Engineer: An arginine on a helix of our target, the TIR domain of human interleukin-18 receptor 1, faces a cluster of acidic side chains on an 86-residue minibinder.

The target is: KTYDAFVSYLKECRPENGEEHTFAVEILPRVLEKHFGYKLCIFERDVVPGGAVVDEIHSLIEKSRRLIIVLSKSYMSNEVRYELESGLHEALVERKIKIILIEFTPVTDFTFLPQSLKLLKSHRVLKWKADKSLSYNSRFWKNLLYLM

The starting binder is: SFEEEYKKMTSLAQYIVAADMLDIAVQLYPNDEKKAIEILDIVVKLAYKNKDNIKALKDEVKFQSKSEKEAKEIIKYIEKKAKELN

Predicted starting complex, target first:
Amino acid sequence: KTYDAFVSYLKECRPENGEEHTFAVEILPRVLEKHFGYKLCIFERDVVPGGAVVDEIHSLIEKSRRLIIVLSKSYMSNEVRYELESGLHEALVERKIKIILIEFTPVTDFTFLPQSLKLLKSHRVLKWKADKSLSYNSRFWKNLLYLM
Amino acid sequence: SFEEEYKKMTSLAQYIVAADMLDIAVQLYPNDEKKAIEILDIVVKLAYKNKDNIKALKDEVKFQSKSEKEAKEIIKYIEKKAKELN
Repeated sequence: KTYDAFVSYLKECRPENGEEHTFAVEILPRVLEKHFGYKLCIFERDVVPGGAVVDEIHSLIEKSRRLIIVLSKSYMSNEVRYELESGLHEALVERKIKIILIEFTPVTDFTFLPQSLKLLKSHRVLKWKADKSLSYNSRFWKNLLYLM
Repeated sequence: SFEEEYKKMTSLAQYIVAADMLDIAVQLYPNDEKKAIEILDIVVKLAYKNKDNIKALKDEVKFQSKSEKEAKEIIKYIEKKAKELN
């Protein structure tokens, strides 16, 4: 496998509130790559996606040991999410890739969650807590590193 | 200008700024102690109001320092300075 994890997150369309982006592009690599030596593939998505995104996602997922999905309110409401879900469904059936869900912001409505991700909800979702998780000895990082 | 740009950043972005500066200070310590301390003062001034950021910065020192002795010295300074500013 080329990557230890493929990281899926959604870039906010227009805001100074790019916490998801900073988490995916700065925090995760600082901990997982710089300090623990993992190799990440971080796939940035726009709010308005291009047409070939699903094929590219399938290829990158096949090259990865894990799929990390950064869940947020923005991620759950975006049209790109449905295209990603179609590709994930196929990859899950064929490859049985291990998926790690990170609840980056509280998700209160799971009714729109794709069926494949609803099945994973009953397992383990790692919750990011802005006031507690940043320290490397936090329960968040211990759990994430265990699942890697 | 820097303070204006910093205040506009999100909470995680602010932490990353402080952590990147801390990386520099850890590399300089103890060989260029004066410059390392100047940078540490700025790092703590940026982060002291957020206890989780201070804790994470101390973890950064533990990961990056060349020795446990150097890590302890830098951490003690961070704690002292953060206490003075609070």

Analyst: That is target R30, which forms salt bridges with binder D20, D23 and E60. The binder's second and fourth helices supply most of the interface. All structures and binding changes here are computed predictions, not measurements.

Engineer: Taking each mutant against the best design so far, does I16→V with F63→N weaken binding?

Analyst: Yes, predicted binding falls sharply. Binder I16, on helix 2, rests against target E26 and I27, and F63, on helix 4, against target H35, F36 and Y136. The mutant has no reliable placement. Lost aromatic packing is a plausible cause, but this pair cannot separate the two substitutions.

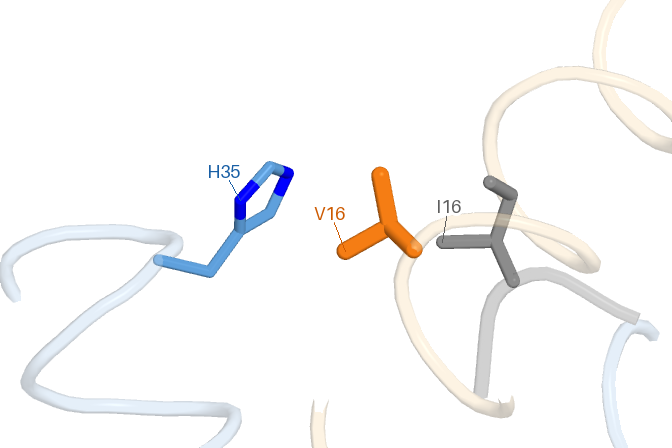
I16→V near target H35, with the old binder laid onto the new pose, the old side chain gray, the new one orange and the target blue. These views use one predicted model apiece and draw its polar contacts as dashes; only those that persist from model to model count as bonds in the text.

Engineer: Does L12→N with F63→S improve binding?

Analyst: No, it makes predicted binding much worse. Binder L12, on helix 2, nestles among target E19, T22, F23, I27 and F104. Both substitutions put polar groups against largely hydrophobic patches, which may be why no dependable pose emerges.

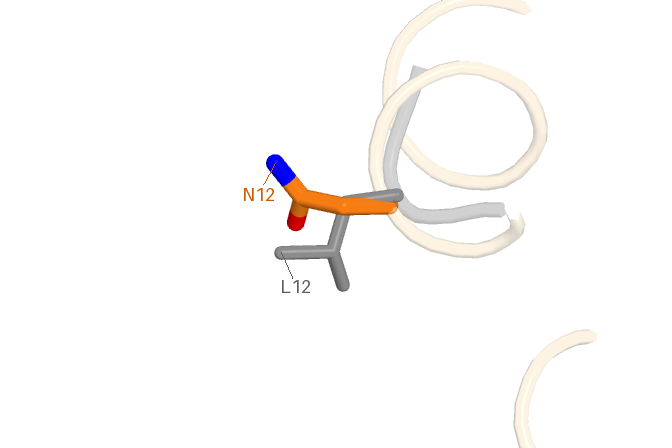
L12→N, with the old binder overlaid on the new pose.

Engineer: True or false: F63→I with Q64→M changes binding very little.

Analyst: False; modelled binding deteriorates severely, and the pose becomes uncertain. Binder Q64 only grazes target R30, K34 and H35 beforehand. Isoleucine is hydrophobic but may be a poor stand-in for F63's flat ring, although either substitution could contribute.

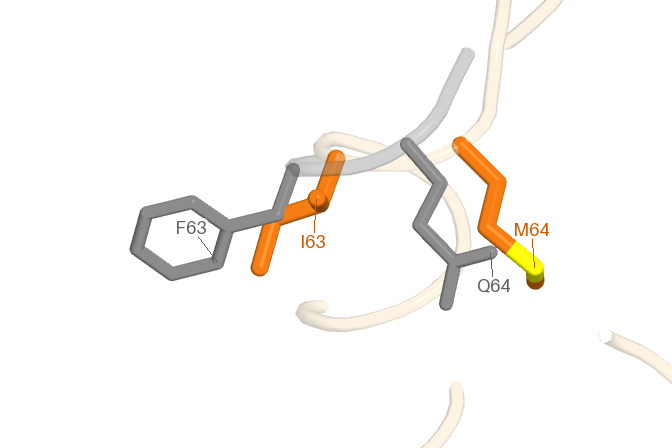
F63→I and Q64→M, with the old binder overlaid on the new pose.

Engineer: Does I16→V with K58→I leave binding intact?

Analyst: Yes, it is essentially untouched in the prediction. Valine still reaches target E26 and I27, and binder position 58, on helix 4, makes no steady contact either way. The starting design stays.

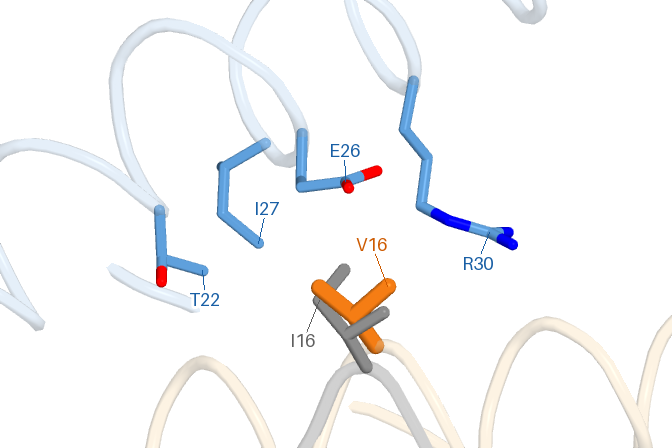
I16→V beside target T22, E26, I27 and R30.

Engineer: Is D23→Q with E60→D an upgrade?

Analyst: No, it is a large predicted downgrade, with no trustworthy pose. Binder D23 pairs with target R30 and K34, while E60 pairs with R30 and hydrogen-bonds to target H35 and Y136. Neutralizing one acid and shortening the other probably disrupts that network.

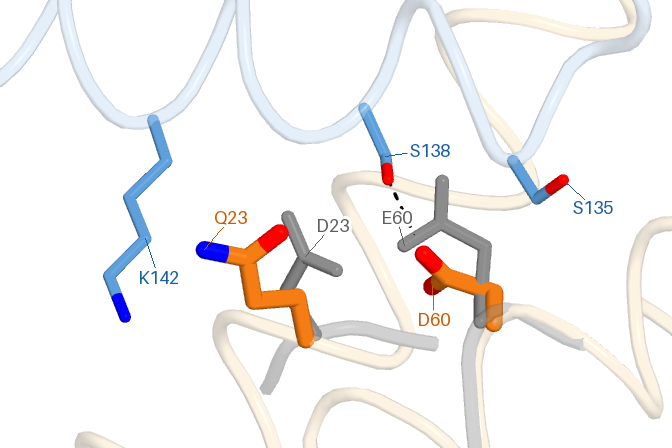
E60→D and D23→Q with target S135, S138 and K142, the old binder overlaid on the new pose.

Engineer: Does I16→V with N53→H weaken binding?

Analyst: No, it strengthens predicted binding, and both substitutions carry forward. Valine keeps target E26 but loses I27. Histidine, on helix 4, only brushes target L134, as asparagine does. The contacts do not explain the gain.

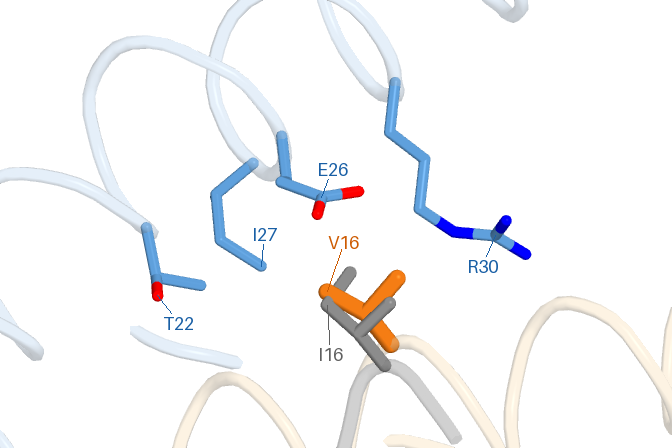
I16→V among target T22, E26, I27 and R30.

Engineer: Does H53→F improve binding?

Analyst: No, it is predicted to be roughly neutral. Phenylalanine settles against target L134, which histidine only skims, but the added packing brings no clear benefit. H53 stays.

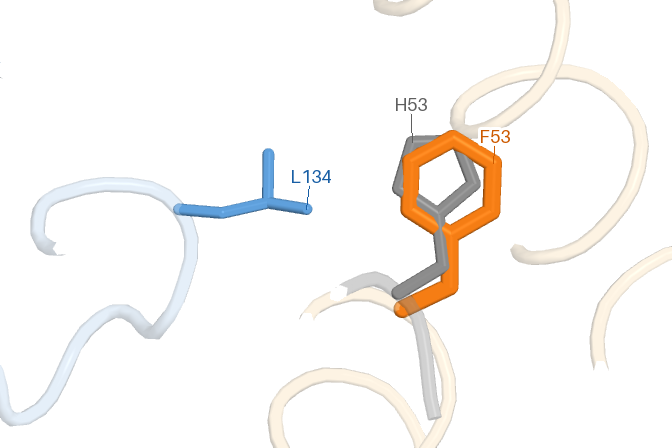
H53→F beside target L134.

Engineer: True or false: H53→I changes binding very little.

Analyst: False; computed binding deteriorates. Isoleucine, like histidine, hardly reaches target L134. Elsewhere, binder L12 loses target T22 and I27, and V16 loses target E26. A branched side chain here may seat the binder less well than a ring.

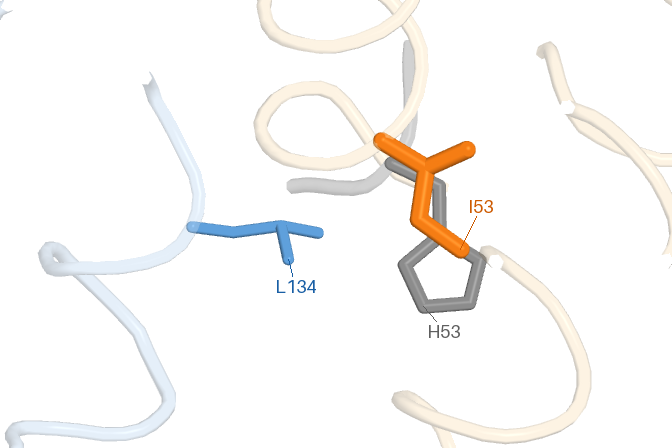
H53→I beside target L134.

Engineer: Does H53→Y with F63→N leave binding intact?

Analyst: No, it badly impairs predicted binding, leaving no reliable pose. Binder H53 has little contact to lose and its position tolerates phenylalanine, so removing F63's ring from target H35 and F36 is the likelier cause, though not an isolated one.

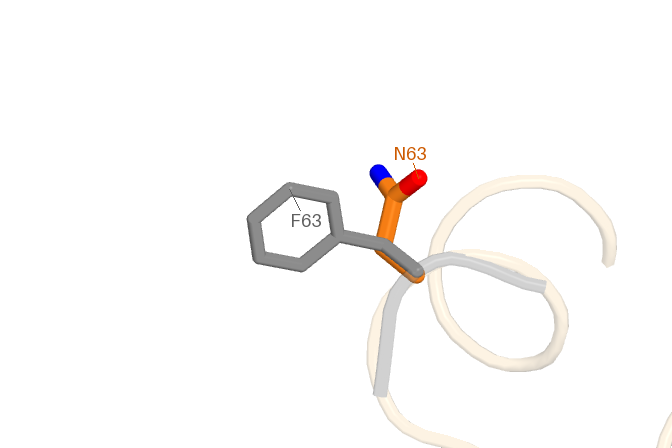
F63→N, with the old binder overlaid on the new pose.

Engineer: Is L12→F with E60→I an upgrade?

Analyst: No, it is a steep computed downgrade, and the placement is uncertain. Phenylalanine may crowd leucine's niche by target F23 and F104, while isoleucine cannot reproduce glutamate's polar bonds to target R30, H35 and Y136.

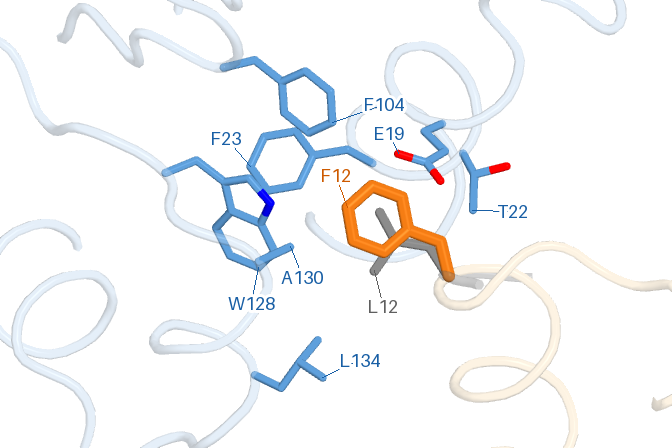
L12→F among target E19, T22, F23, F104, W128, A130 and L134.

Engineer: Does F63→N alone weaken binding?

Analyst: Probably, according to the prediction, so F63 stays. Asparagine hydrogen-bonds to target H35 and touches Y136, but gives up target F36. The binder still docks, which suggests that the accompanying substitutions or the different background contribute to the earlier collapses with F63→N.

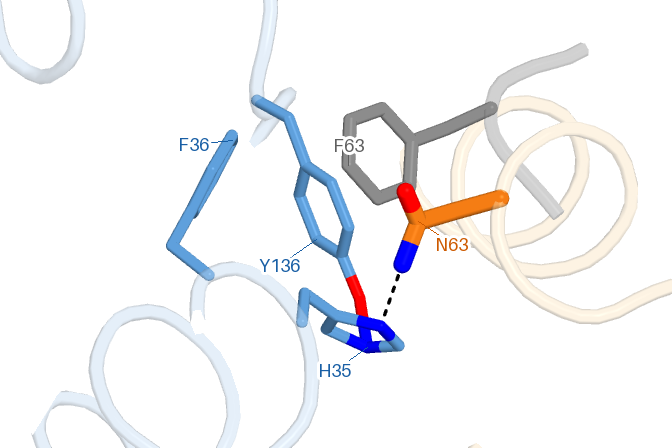
F63→N beside target H35, F36 and Y136.

Engineer: Does T10→N improve binding?

Analyst: Yes, predicted binding improves, and N10 is kept. In the loop before helix 2, threonine touches and hydrogen-bonds to target E19. Asparagine still touches E19 but bonds to target T22 and the backbone of G18, so its amide may secure the loop more broadly.

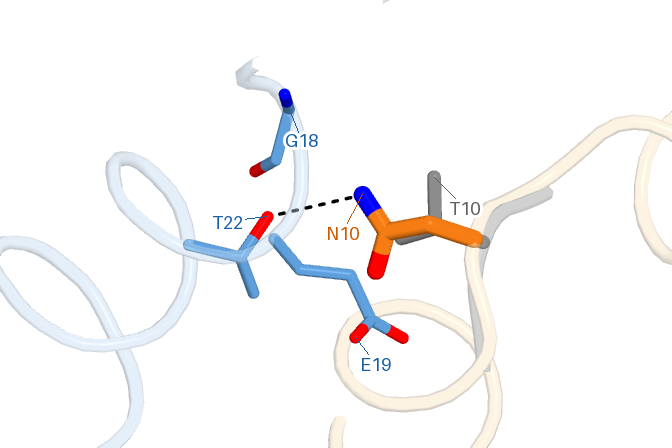
T10→N beside target G18, E19 and T22.

Engineer: True or false: D23→Y with A56→S changes binding very little.

Analyst: False; modelled binding deteriorates. Tyrosine forfeits the salt bridges to target R30 and K34, and binder N10 loses its hydrogen bonds. Serine, on helix 4, keeps alanine's contact with target L134 and adds a bond to its backbone, apparently too little to compensate.

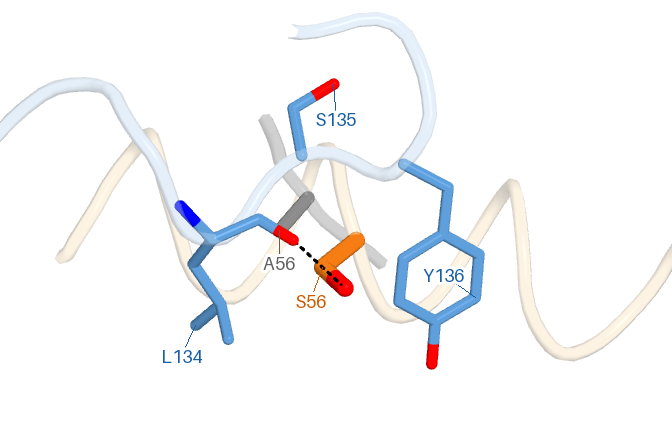
A56→S beside target L134, S135 and Y136.

Engineer: Does Q64→M leave binding intact?

Analyst: Yes, predicted binding is about the same, so Q64 stays. In this background, glutamine and methionine both lean on target H35. That tolerance points toward F63→I as the trouble in their earlier pairing.

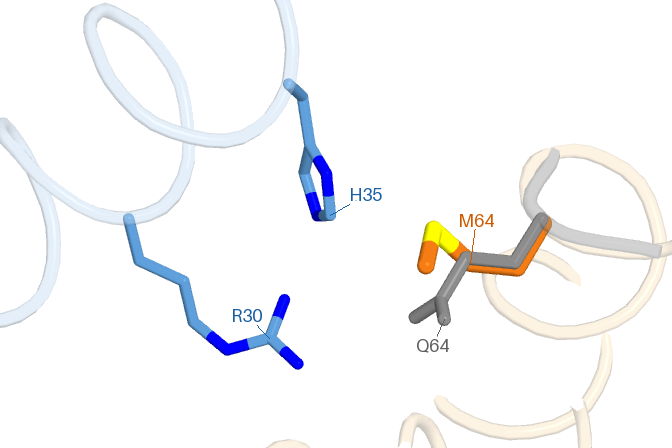
Q64→M beside target R30 and H35.

Engineer: Is D20→E with E79→K an upgrade?

Analyst: No, it is a sideways move in the prediction and is not kept. The longer acid loses its salt bridge to target R30 and approaches the like charge of target E26. Binder position 79, on helix 5, has no steady contact. The contacts do not explain why this costs so little.

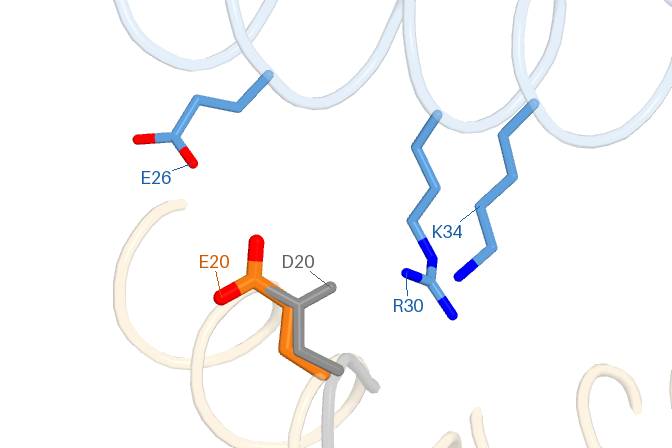
D20→E near target E26, R30 and K34.

Engineer: Does D20→Q with D23→Q weaken binding?

Analyst: Yes, predicted binding drops greatly. Both binder positions lose their salt bridges: Q20 only grazes target E26 and R30, and Q23 holds a hydrogen bond to target K34. Neutral amides seem unable to replace negative charge opposite this basic patch.

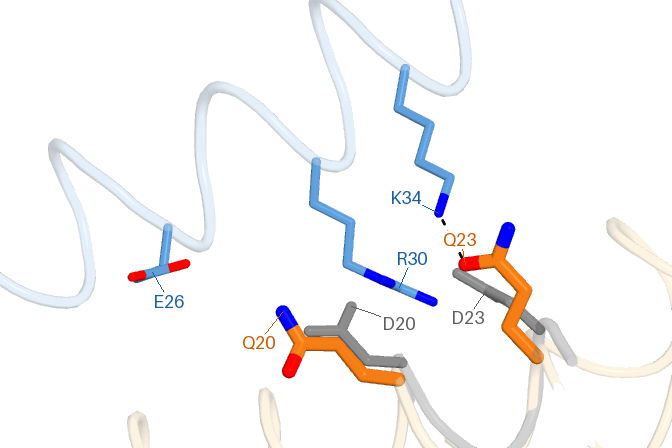
D23→Q and D20→Q near target E26, R30 and K34.

Engineer: Does N10→T with Q64→M improve binding?

Analyst: Yes, computed binding improves, and both are kept. Threonine trades the bonds to target G18 and T22 for one to E19. Methionine now lies against target K34 as well as H35, and binder Y15 gains a hydrogen bond to target Y136. Since Q64→M alone is neutral and asparagine beats threonine alongside Q64, the effect appears to depend on the combination.

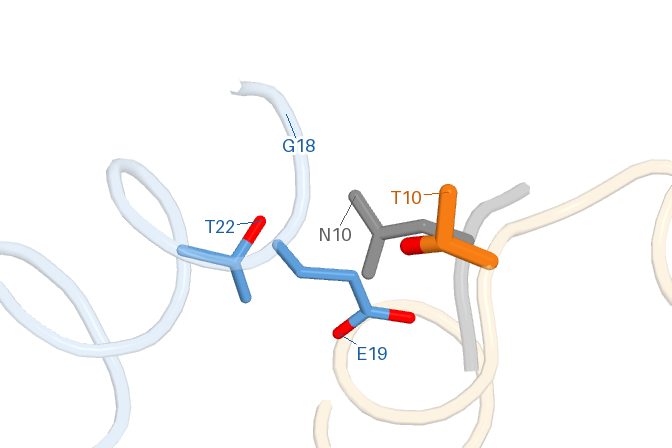
N10→T beside target G18, E19 and T22.

Engineer: Which design is best overall?

Analyst: The one carrying I16→V, N53→H and Q64→M, which has a confidently modelled interface and is predicted to bind far better than the start.

Its sequence is: SFEEEYKKMTSLAQYVVAADMLDIAVQLYPNDEKKAIEILDIVVKLAYKNKDHIKALKDEVKFMSKSEKEAKEIIKYIEKKAKELN

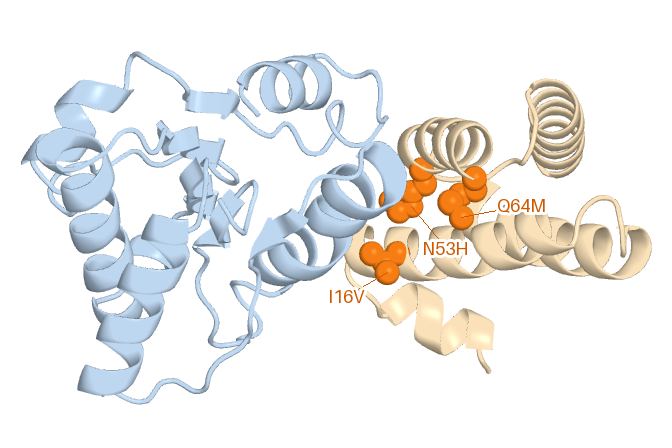
The whole final complex, with the target pale blue, the binder pale orange and side chains that differ from the start as orange spheres.

Engineer: What does this target want from a binder?

Analyst: The predictions favor acids at binder positions 20, 23 and 60, facing target R30 and K34, flanked by hydrophobic anchors: L12 against target F23, I27 and F104, and F63 against target H35, F36 and Y136. The evidence for L12, D23 and E60 comes only from contacts and paired substitutions.

Around that core, they favor V16 together with a ring at 53, near target L134, and T10 paired with M64. They disfavor neutralizing the acidic cluster, placing isoleucine at 53, and probably any loss of the ring at 63 or move to a polar or bulkier side chain at 12.